Interviewer: The target is an N-acetyltransferase from the Terrabacteria group, possibly just one domain of it: MTIRPAELRDLESLHAIYAHEVRTGTATFDLEPPSADAWRAWFDAHGSAQHPLVVAVRSLEERGERVVGYACLSPYRPHAAFAPTVELSVYLSADERGCGTGHALAQHVIDLARACPLTHRVVSVVTVGNEASERLHRRLGFAHCGTLHEVGRKFDSWHSVATWELPVEQSMAATEPS

The starting design is a 64-residue minibinder: MTRRERERRYVRIFANLIERAIANGNAESARYYFRFMYEFFGKSPDRFTRRVLRRLRRKIRRLR

A model of the two together, with the target as the first chain:
């Protein structure tokens, strides 16, 4: 399994992974998969040092590779004051769960965030009840900030979201070692 | 931490990331992340940063 920057050839695979989650899960609160044009605009908005998009790929027998998941860092909010804050997203194909791929993808983009001098914090929003994701965030060093109760409606049910934060900026205020 | 010490820390973090891509034979990631590193630190690098950039560029060229 290899993690690399996303390329345009990955666009349809990424769309399929996300669309499956839209239809079957609560990791996203989109109720319908995005259009091809909206997805392309989303893809084109990533690829910078501050807002990377990476894919996890596995070799196929005899030829090619299969995209099994992706991670990205996106703007936290549109106001300019929030520019130093990015939001983590990780999505896996349905059959990739439980293989450690989610951790590898998340750690990879967190490493990029730590290397980026423009980025101060990473934020993640996780649907409540996802114990695997909670363990993952704690292992990655995120702190739980709080829960917004029943703020989303999907599959004829109410869903809560938990917010997690991770400081990634290198400190300016160190004293010289003695 | 001084500004110079902070900048050198970011340079080391980026270099480590690129070195891991090189060690795994991942030329695509190594070249892509080198462009990011150069964007941040390549315009007016100090002597330390210049040496790191030169070494990484040389290693990446050998990858294909």
């Amino acid at each position: 399994m290899t993690i690399r920057p996303a390329e345009l050839r990955d666009l349809e695979s990424l769309h399929a992974i996300y669309a499956h989650e839209v239809r079957t899960g609560t990791a996203t609160f989109d109720l319908e998969p995005p259009s091809a044009d909206a997805w392309r605009a989303w893809f084109d908005a990533h690829g910078s040092a501050q807002h990377p998009l990476v894919v996890a790929v596995r070799s196929l027998e005899e030829r090619g590779e299969r995209v099994v998941g992706y991670a990205c860092l996106s703007p936290y909010r549109p106001h300019a004051a929030f520019a130093p804050t990015v939001e983590l997203s990780v999505y896996l194909s349905a059959d990739e769960r439980g293989c450690g791929t989610g951790h590898a993808l998340a750690q990879h983009v967190i490493d990029l965030a730590r290397a980026c001098p423009l980025t101060h914090r990473v934020v993640s929003v996780v649907t409540v009840g996802n114990e695997a994701s909670e363990r993952l965030h704690r292992r990655l060093g995120f702190a739980h900030c709080g829960t917004l109760h029943e703020v989303g409606r999907k599959f004829d049910s109410w869903h809560s979201v938990a917010t997690w934060e991770l400081p990634v900026e290198q400190s300016m205020a160190a004293t010289e070692p003695s | 931490m001084t500004r110079r010490e902070r900048e050198r820390r970011y340079v080391r973090i980026f270099a480590n990331l690129i070195e891991r891509a090189i060690a795994n034979g991942n030329a695509e990631s190594a070249r892509y992340y080198f462009r990011f590193m150069y964007e941040f630190f390549g315009k007016s690098p100090d002597r330390f940063t210049r040496r790191v950039l030169r070494r990484l560029r040389r290693k990446i060229r050998r990858l294909r």

How does it sit?

Designer: Its first helix lies against the target's Asp111 to Pro117 and reaches Glu169 and Gln170. Its second covers the target's Pro5, His108, and the loops at Gly47 to Ala49 and Cys116 to Leu118. Nothing here is measured: all structures and effects on binding are computed. This design is our initial baseline.

Interviewer: What does Tyr33→Leu do in the second helix?

Designer: Tyr33 rests on the target's Pro5, His108 and Leu112, hydrogen bonding to His108. The predicted effect is negative. Leucine keeps only Leu112, probably because it lacks tyrosine's reach and hydroxyl.

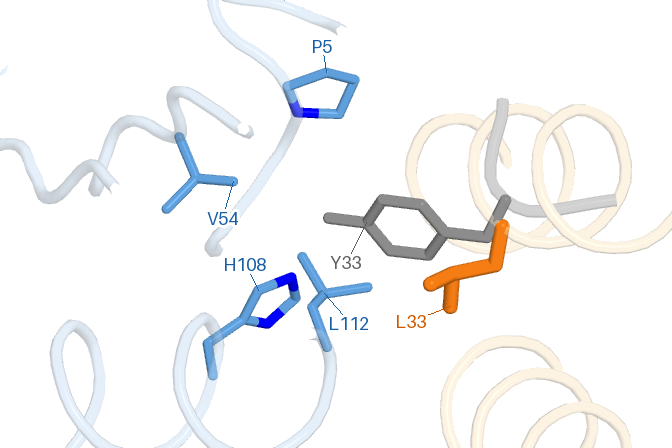
Tyr33→Leu beside the target's Pro5, His108 and Leu112, with the old side chain gray, the new one orange and target residues blue. These views use one predicted model apiece and draw its polar contacts as dashes; some don't hold up in repeat predictions, and the text doesn't count them.

Interviewer: And Glu28→Ala, in the same helix?

Designer: Glu28 forms a salt bridge with the target's Arg9 but sits near its Glu7. The design comes out ahead in the prediction and becomes the baseline. Alanine only grazes the target's Pro5, while the binder's Ser29 gains a hydrogen bond to the target's Ile3 backbone. Relieving repulsion may be worth more than the bridge.

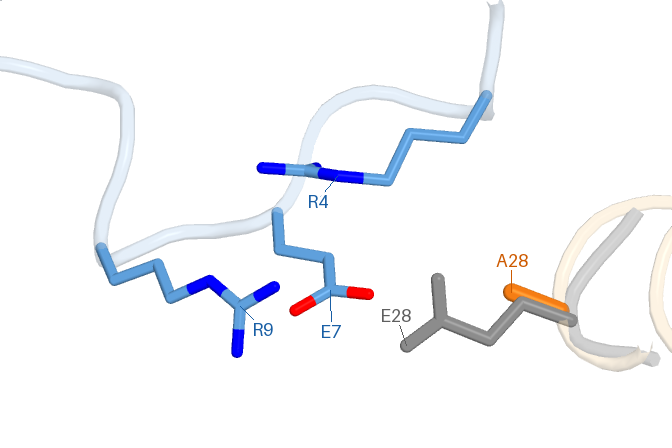
Glu28→Ala with the target's Arg4, Glu7 and Arg9.

Interviewer: What about Arg9→Met with Phe41→Tyr?

Designer: The binder's Arg9 leans on the target's Gln170, and Phe41 on its Pro117. Together the replacements rank worse. Methionine shifts to the target's Met172, and tyrosine hardly reaches Pro117. Losing that packing could matter, but either replacement may be responsible.

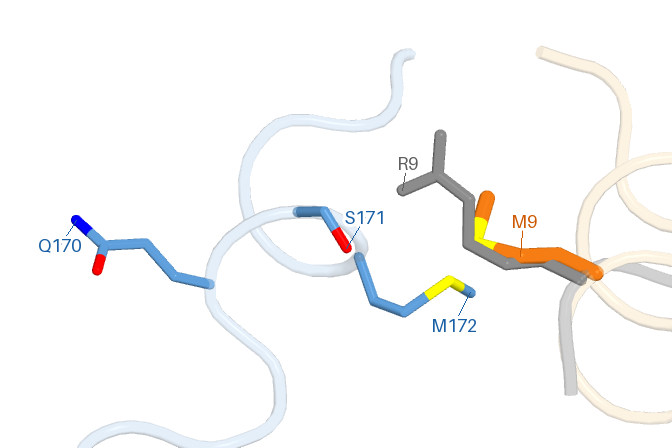
Arg9→Met with the target's Gln170, Ser171 and Met172.

Interviewer: How does Tyr10→Leu fare in the first helix?

Designer: Tyr10 covers the target's Ala115, Cys116, Pro117 and Gln170, and hydrogen bonds to the Gln170 backbone. This design is predicted to bind far more weakly. Leucine's placement is too uncertain to describe, though a shorter, nonpolar side chain plausibly cannot do both jobs.

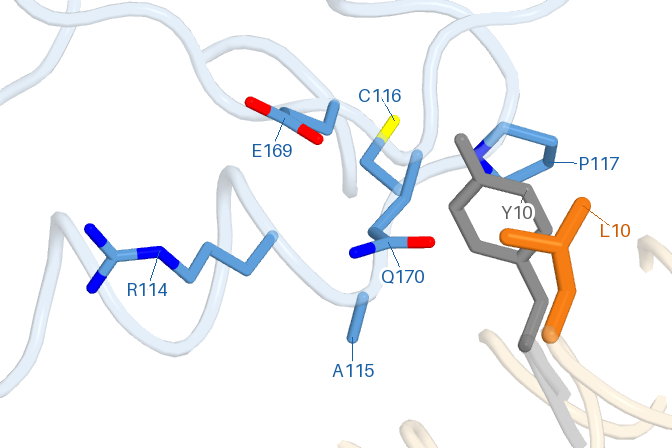
Tyr10→Leu with the target's Arg114 to Pro117, Glu169 and Gln170.

Interviewer: And Tyr10→Ile together with Arg9→Lys?

Designer: Both old residues touch the target's Gln170, with Tyr10 also spanning Ala115 to Pro117. The pair falls far behind in the prediction. Lysine retains Gln170, but isoleucine loses Cys116, Pro117 and the hydrogen bond. Given the leucine result, I suspect position 10.

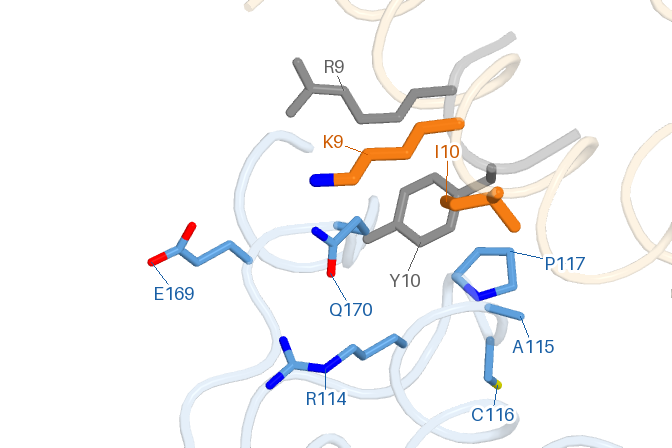
Tyr10→Ile and Arg9→Lys with the target's Arg114 to Pro117, Glu169 and Gln170.

Interviewer: What happens with Arg6→Leu, Leu17→His and Phe40→Leu?

Designer: Arg6 pairs with the target's Glu169, Leu17 meets its Asp111 and Leu112, and Phe40 covers its Ala49 and Cys116 to Leu118. The prediction is essentially unchanged, so the baseline stays. Leu6 moves to the target's Gln170 and Ser171, His17 exchanges Asp111 for His108, and Leu40 gives up Cys116. Gains and losses may cancel.

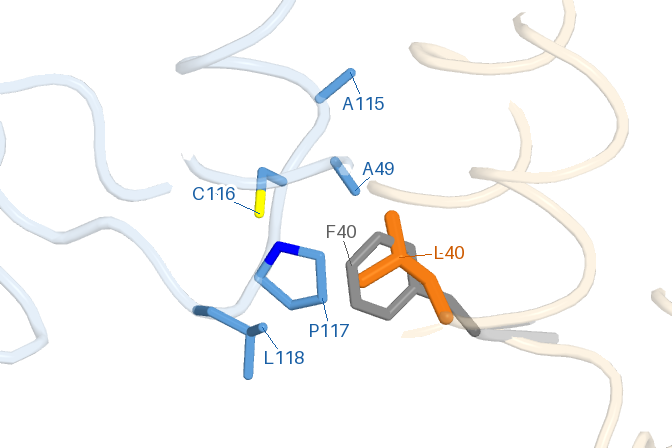
Phe40→Leu with the target's Ala49 and Ala115 to Leu118.

Interviewer: How about Leu17→Ile with Ser29→Asp?

Designer: Leu17 sits against the target's Asp111 and Leu112, and Ser29 hydrogen bonds to its Ile3 backbone. The combination is predicted to destabilize the complex. Isoleucine keeps the same partners, while aspartate trades the bond for contact with the target's Arg4. That trade could be costly, as could isoleucine's branching within a helix.

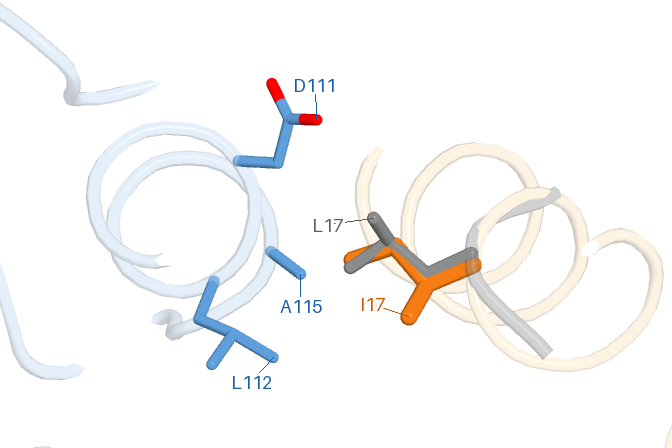
Leu17→Ile with the target's Asp111, Leu112 and Ala115.

Interviewer: And Leu17→Phe alone?

Designer: Starting from those same contacts with the target's Asp111 and Leu112, the design is predicted to bind more tightly and becomes the baseline. Phenylalanine keeps both and adds the target's His108. Its broad ring probably covers this helix face better, even though the hydrogen bonds to the target's Ile3 disappear.

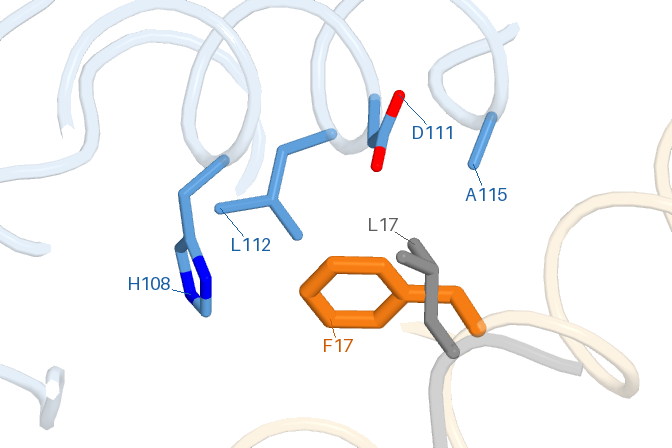
Leu17→Phe with the target's His108, Asp111, Leu112 and Ala115.

Interviewer: What does Tyr10→Phe do?

Designer: It removes the hydroxyl from a residue that spans the target's Ala115 to Pro117 and bonds to its Gln170 backbone. The predicted effect is strongly negative. The ring retains only Cys116 and Pro117, and the binder's Arg6 and Arg9 lose their holds on the target's Glu169 and Gln170. A polar tip seems to help secure this region.

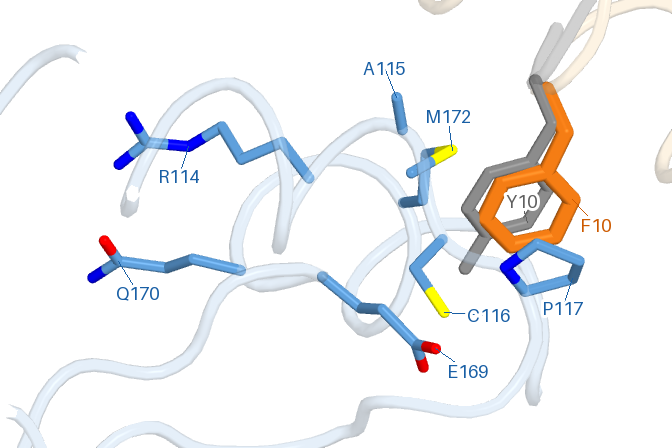
Tyr10→Phe with the target's Arg114 to Pro117, Glu169, Gln170 and Met172.

Interviewer: What about Arg3→Pro, Tyr10→Arg and Phe14→Tyr together?

Designer: Arg3 has no lasting target contact, Tyr10 has the contacts just described, and Phe14 touches the target's Ala115. This design ranks better and is the new baseline. Arg10 lies across the target's Ala115 and Pro117 and forms a salt bridge with its Glu169. Tyr14 keeps Ala115, and Pro3 stays clear. Arginine may offer another way to combine packing with a polar tip, although its contribution is not isolated.

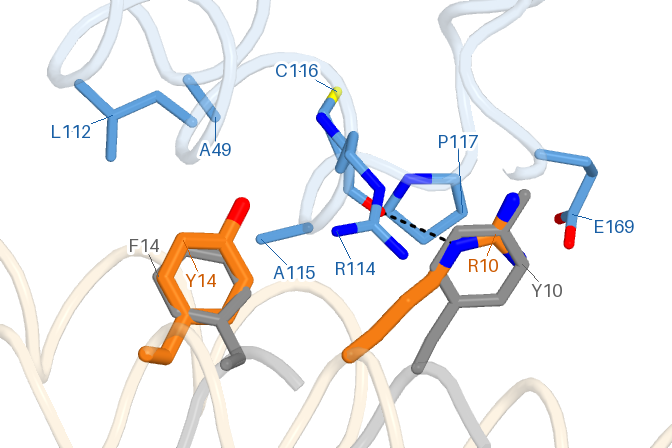
Tyr10→Arg and Phe14→Tyr with the target's Ala49, Leu112, Arg114 to Pro117 and Glu169.

Interviewer: And Arg10→Phe with Phe36→His?

Designer: Arg10 holds that bridge to the target's Glu169, while Phe36 rests on its Ser48 and Ala49. The design comes out far behind in the prediction. Phe10 packs along the target's Ala115 to Pro117 and Glu169 but cannot pair charges. His36 adds a hydrogen bond to the target's Gly47 backbone. The lost bridge is a likely cause, though histidine may contribute.

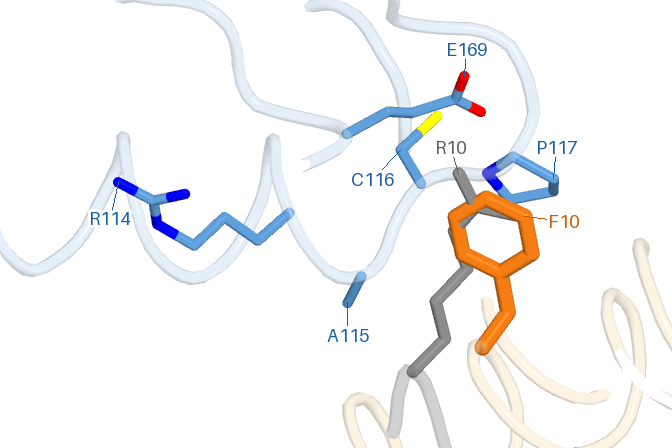
Arg10→Phe with the target's Arg114 to Pro117 and Glu169.

Interviewer: What does Asn16→Lys change in the first helix?

Designer: Asn16 makes no consistent contact with the target. The predicted effect is neutral, and the baseline stands. Lysine finds no steady partner either, so its charge probably has little to act on.

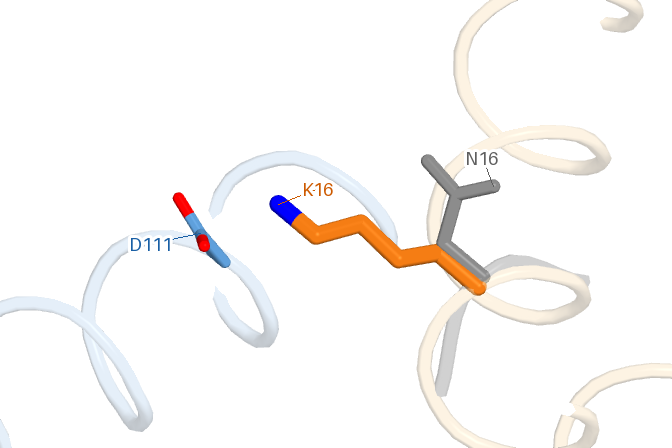
Asn16→Lys with the target's Asp111.

Interviewer: How do Ile13→Lys, Phe36→His and Phe40→Tyr fare?

Designer: Ile13 fits against the target's Asp111, Arg114 and Ala115. Phe36 and Phe40 cover its Ser48, Ala49 and Cys116 to Leu118. Predicted binding is much weaker. His36 again bonds to the target's Gly47 and Tyr40 keeps its partners, but Lys13 merely brushes Ala115, and the binder's Phe41 leaves the target's Pro117. Lost hydrophobic packing at 13 is one plausible cause.

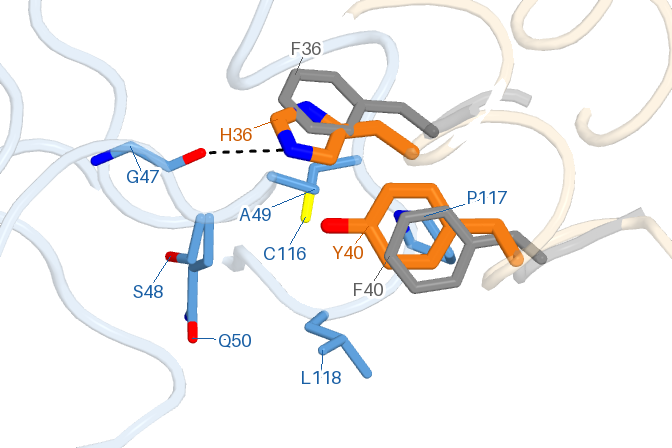
Phe40→Tyr and Phe36→His with the target's Gly47 to Gln50 and Cys116 to Leu118.

Interviewer: And Ile13→Gln with Tyr14→Trp?

Designer: Both old residues touch the target's Ala115, with Ile13 also on Asp111 and Arg114. The pair ranks far worse. Glutamine loses Asp111, while tryptophan gains the target's Leu112 and a hydrogen bond to its Ala115 backbone. The binder's Phe41 again loses its contact. Polarity at 13 or bulk at 14 may disturb the fit.

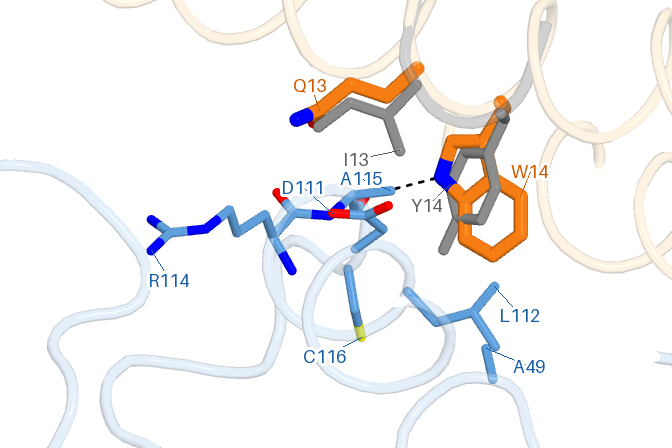
Tyr14→Trp and Ile13→Gln with the target's Ala49, Asp111, Leu112 and Arg114 to Cys116.

Interviewer: What about Tyr32→Thr with Phe36→Trp?

Designer: Tyr32 touches the target's Pro5 and hydrogen bonds to its Gly47 backbone. One turn along, Phe36 meets the target's Ser48 and Ala49. The replacements are predicted to stabilize the complex, giving a new baseline. Threonine keeps only Pro5. Tryptophan takes over the Gly47 bond, retains Ser48 and Ala49, and reaches the target's Pro52 and Leu112. Histidine made that bond too, so the wider packing may be what counts, perhaps with threonine making room.

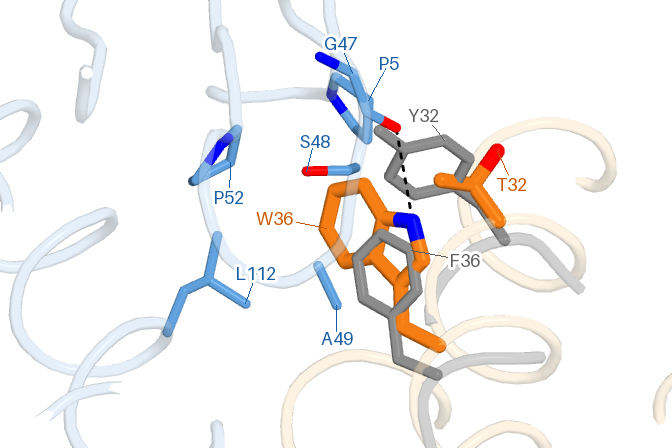
Phe36→Trp and Tyr32→Thr with the target's Pro5, Gly47 to Ala49, Pro52 and Leu112.

Interviewer: What happens with Phe17→Glu?

Designer: Phe17 covers the target's His108, Asp111 and Leu112. The predicted effect is sharply negative. Glutamate abandons that packing and puts its charge near Asp111, and the binder's Trp36 loses its hydrogen bond. Repulsion and lost coverage probably both hurt.

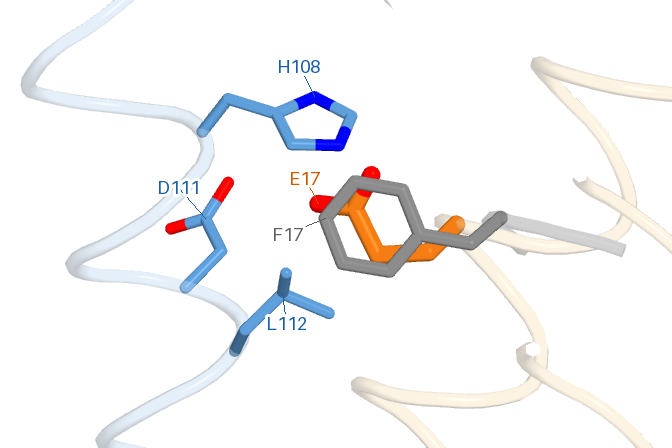
Phe17→Glu with the target's His108, Asp111 and Leu112.

Interviewer: And Phe41→Leu?

Designer: Phe41 touches only the target's Pro117. The design lands far behind in the prediction. Leucine makes no steady contact, and the binder's Arg10 loses its bridge to the target's Glu169. The ring against proline may help position both helices.

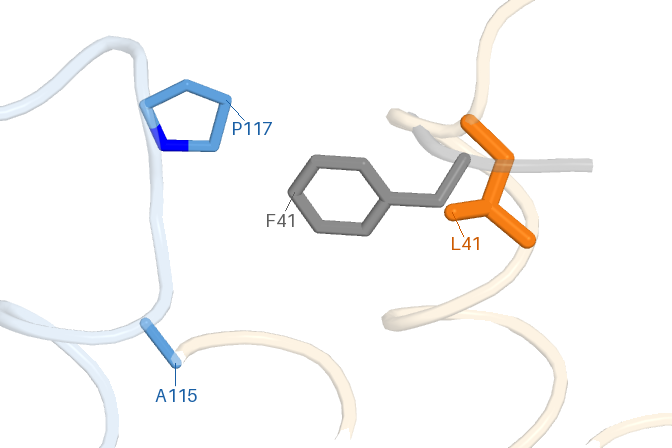
Phe41→Leu with the target's Ala115 and Pro117.

Interviewer: Which design is best overall?

Designer: The one carrying Arg3→Pro, Tyr10→Arg, Phe14→Tyr, Leu17→Phe, Glu28→Ala, Tyr32→Thr and Phe36→Trp. It ranks far better than the start, with a confidently predicted interface: MTPRERERRRVRIYANFIERAIANGNAASARTYFRWMYEFFGKSPDRFTRRVLRRLRRKIRRLR

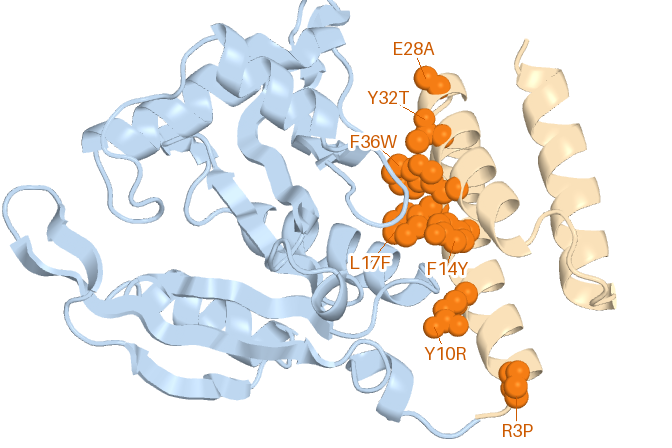
The final complex, with the target pale blue, the binder pale orange and side chains that differ from the start as orange spheres.

Interviewer: So what does this target want from a binder?

Designer: On the first helix, the predictions favor a long side chain with a polar tip at 10, with arginines at 6, 9 and 10 facing the target's Glu169 in the best design. They favor phenylalanine at 17 over the target's His108, Asp111 and Leu112. Isoleucine at 13 and tyrosine at 14 cover its Ala115, though neither is varied alone.

On the second helix, they favor Tyr33 bonding to the target's His108, Trp36 paired with a small Thr32 by its Gly47 loop, and Phe41 on its Pro117, with Phe40 covering the adjoining loops. They disfavor purely nonpolar residues at 10, acids near the target's Asp111 or Glu7, leucine at 33 or 41 and, less certainly, polar residues at 13.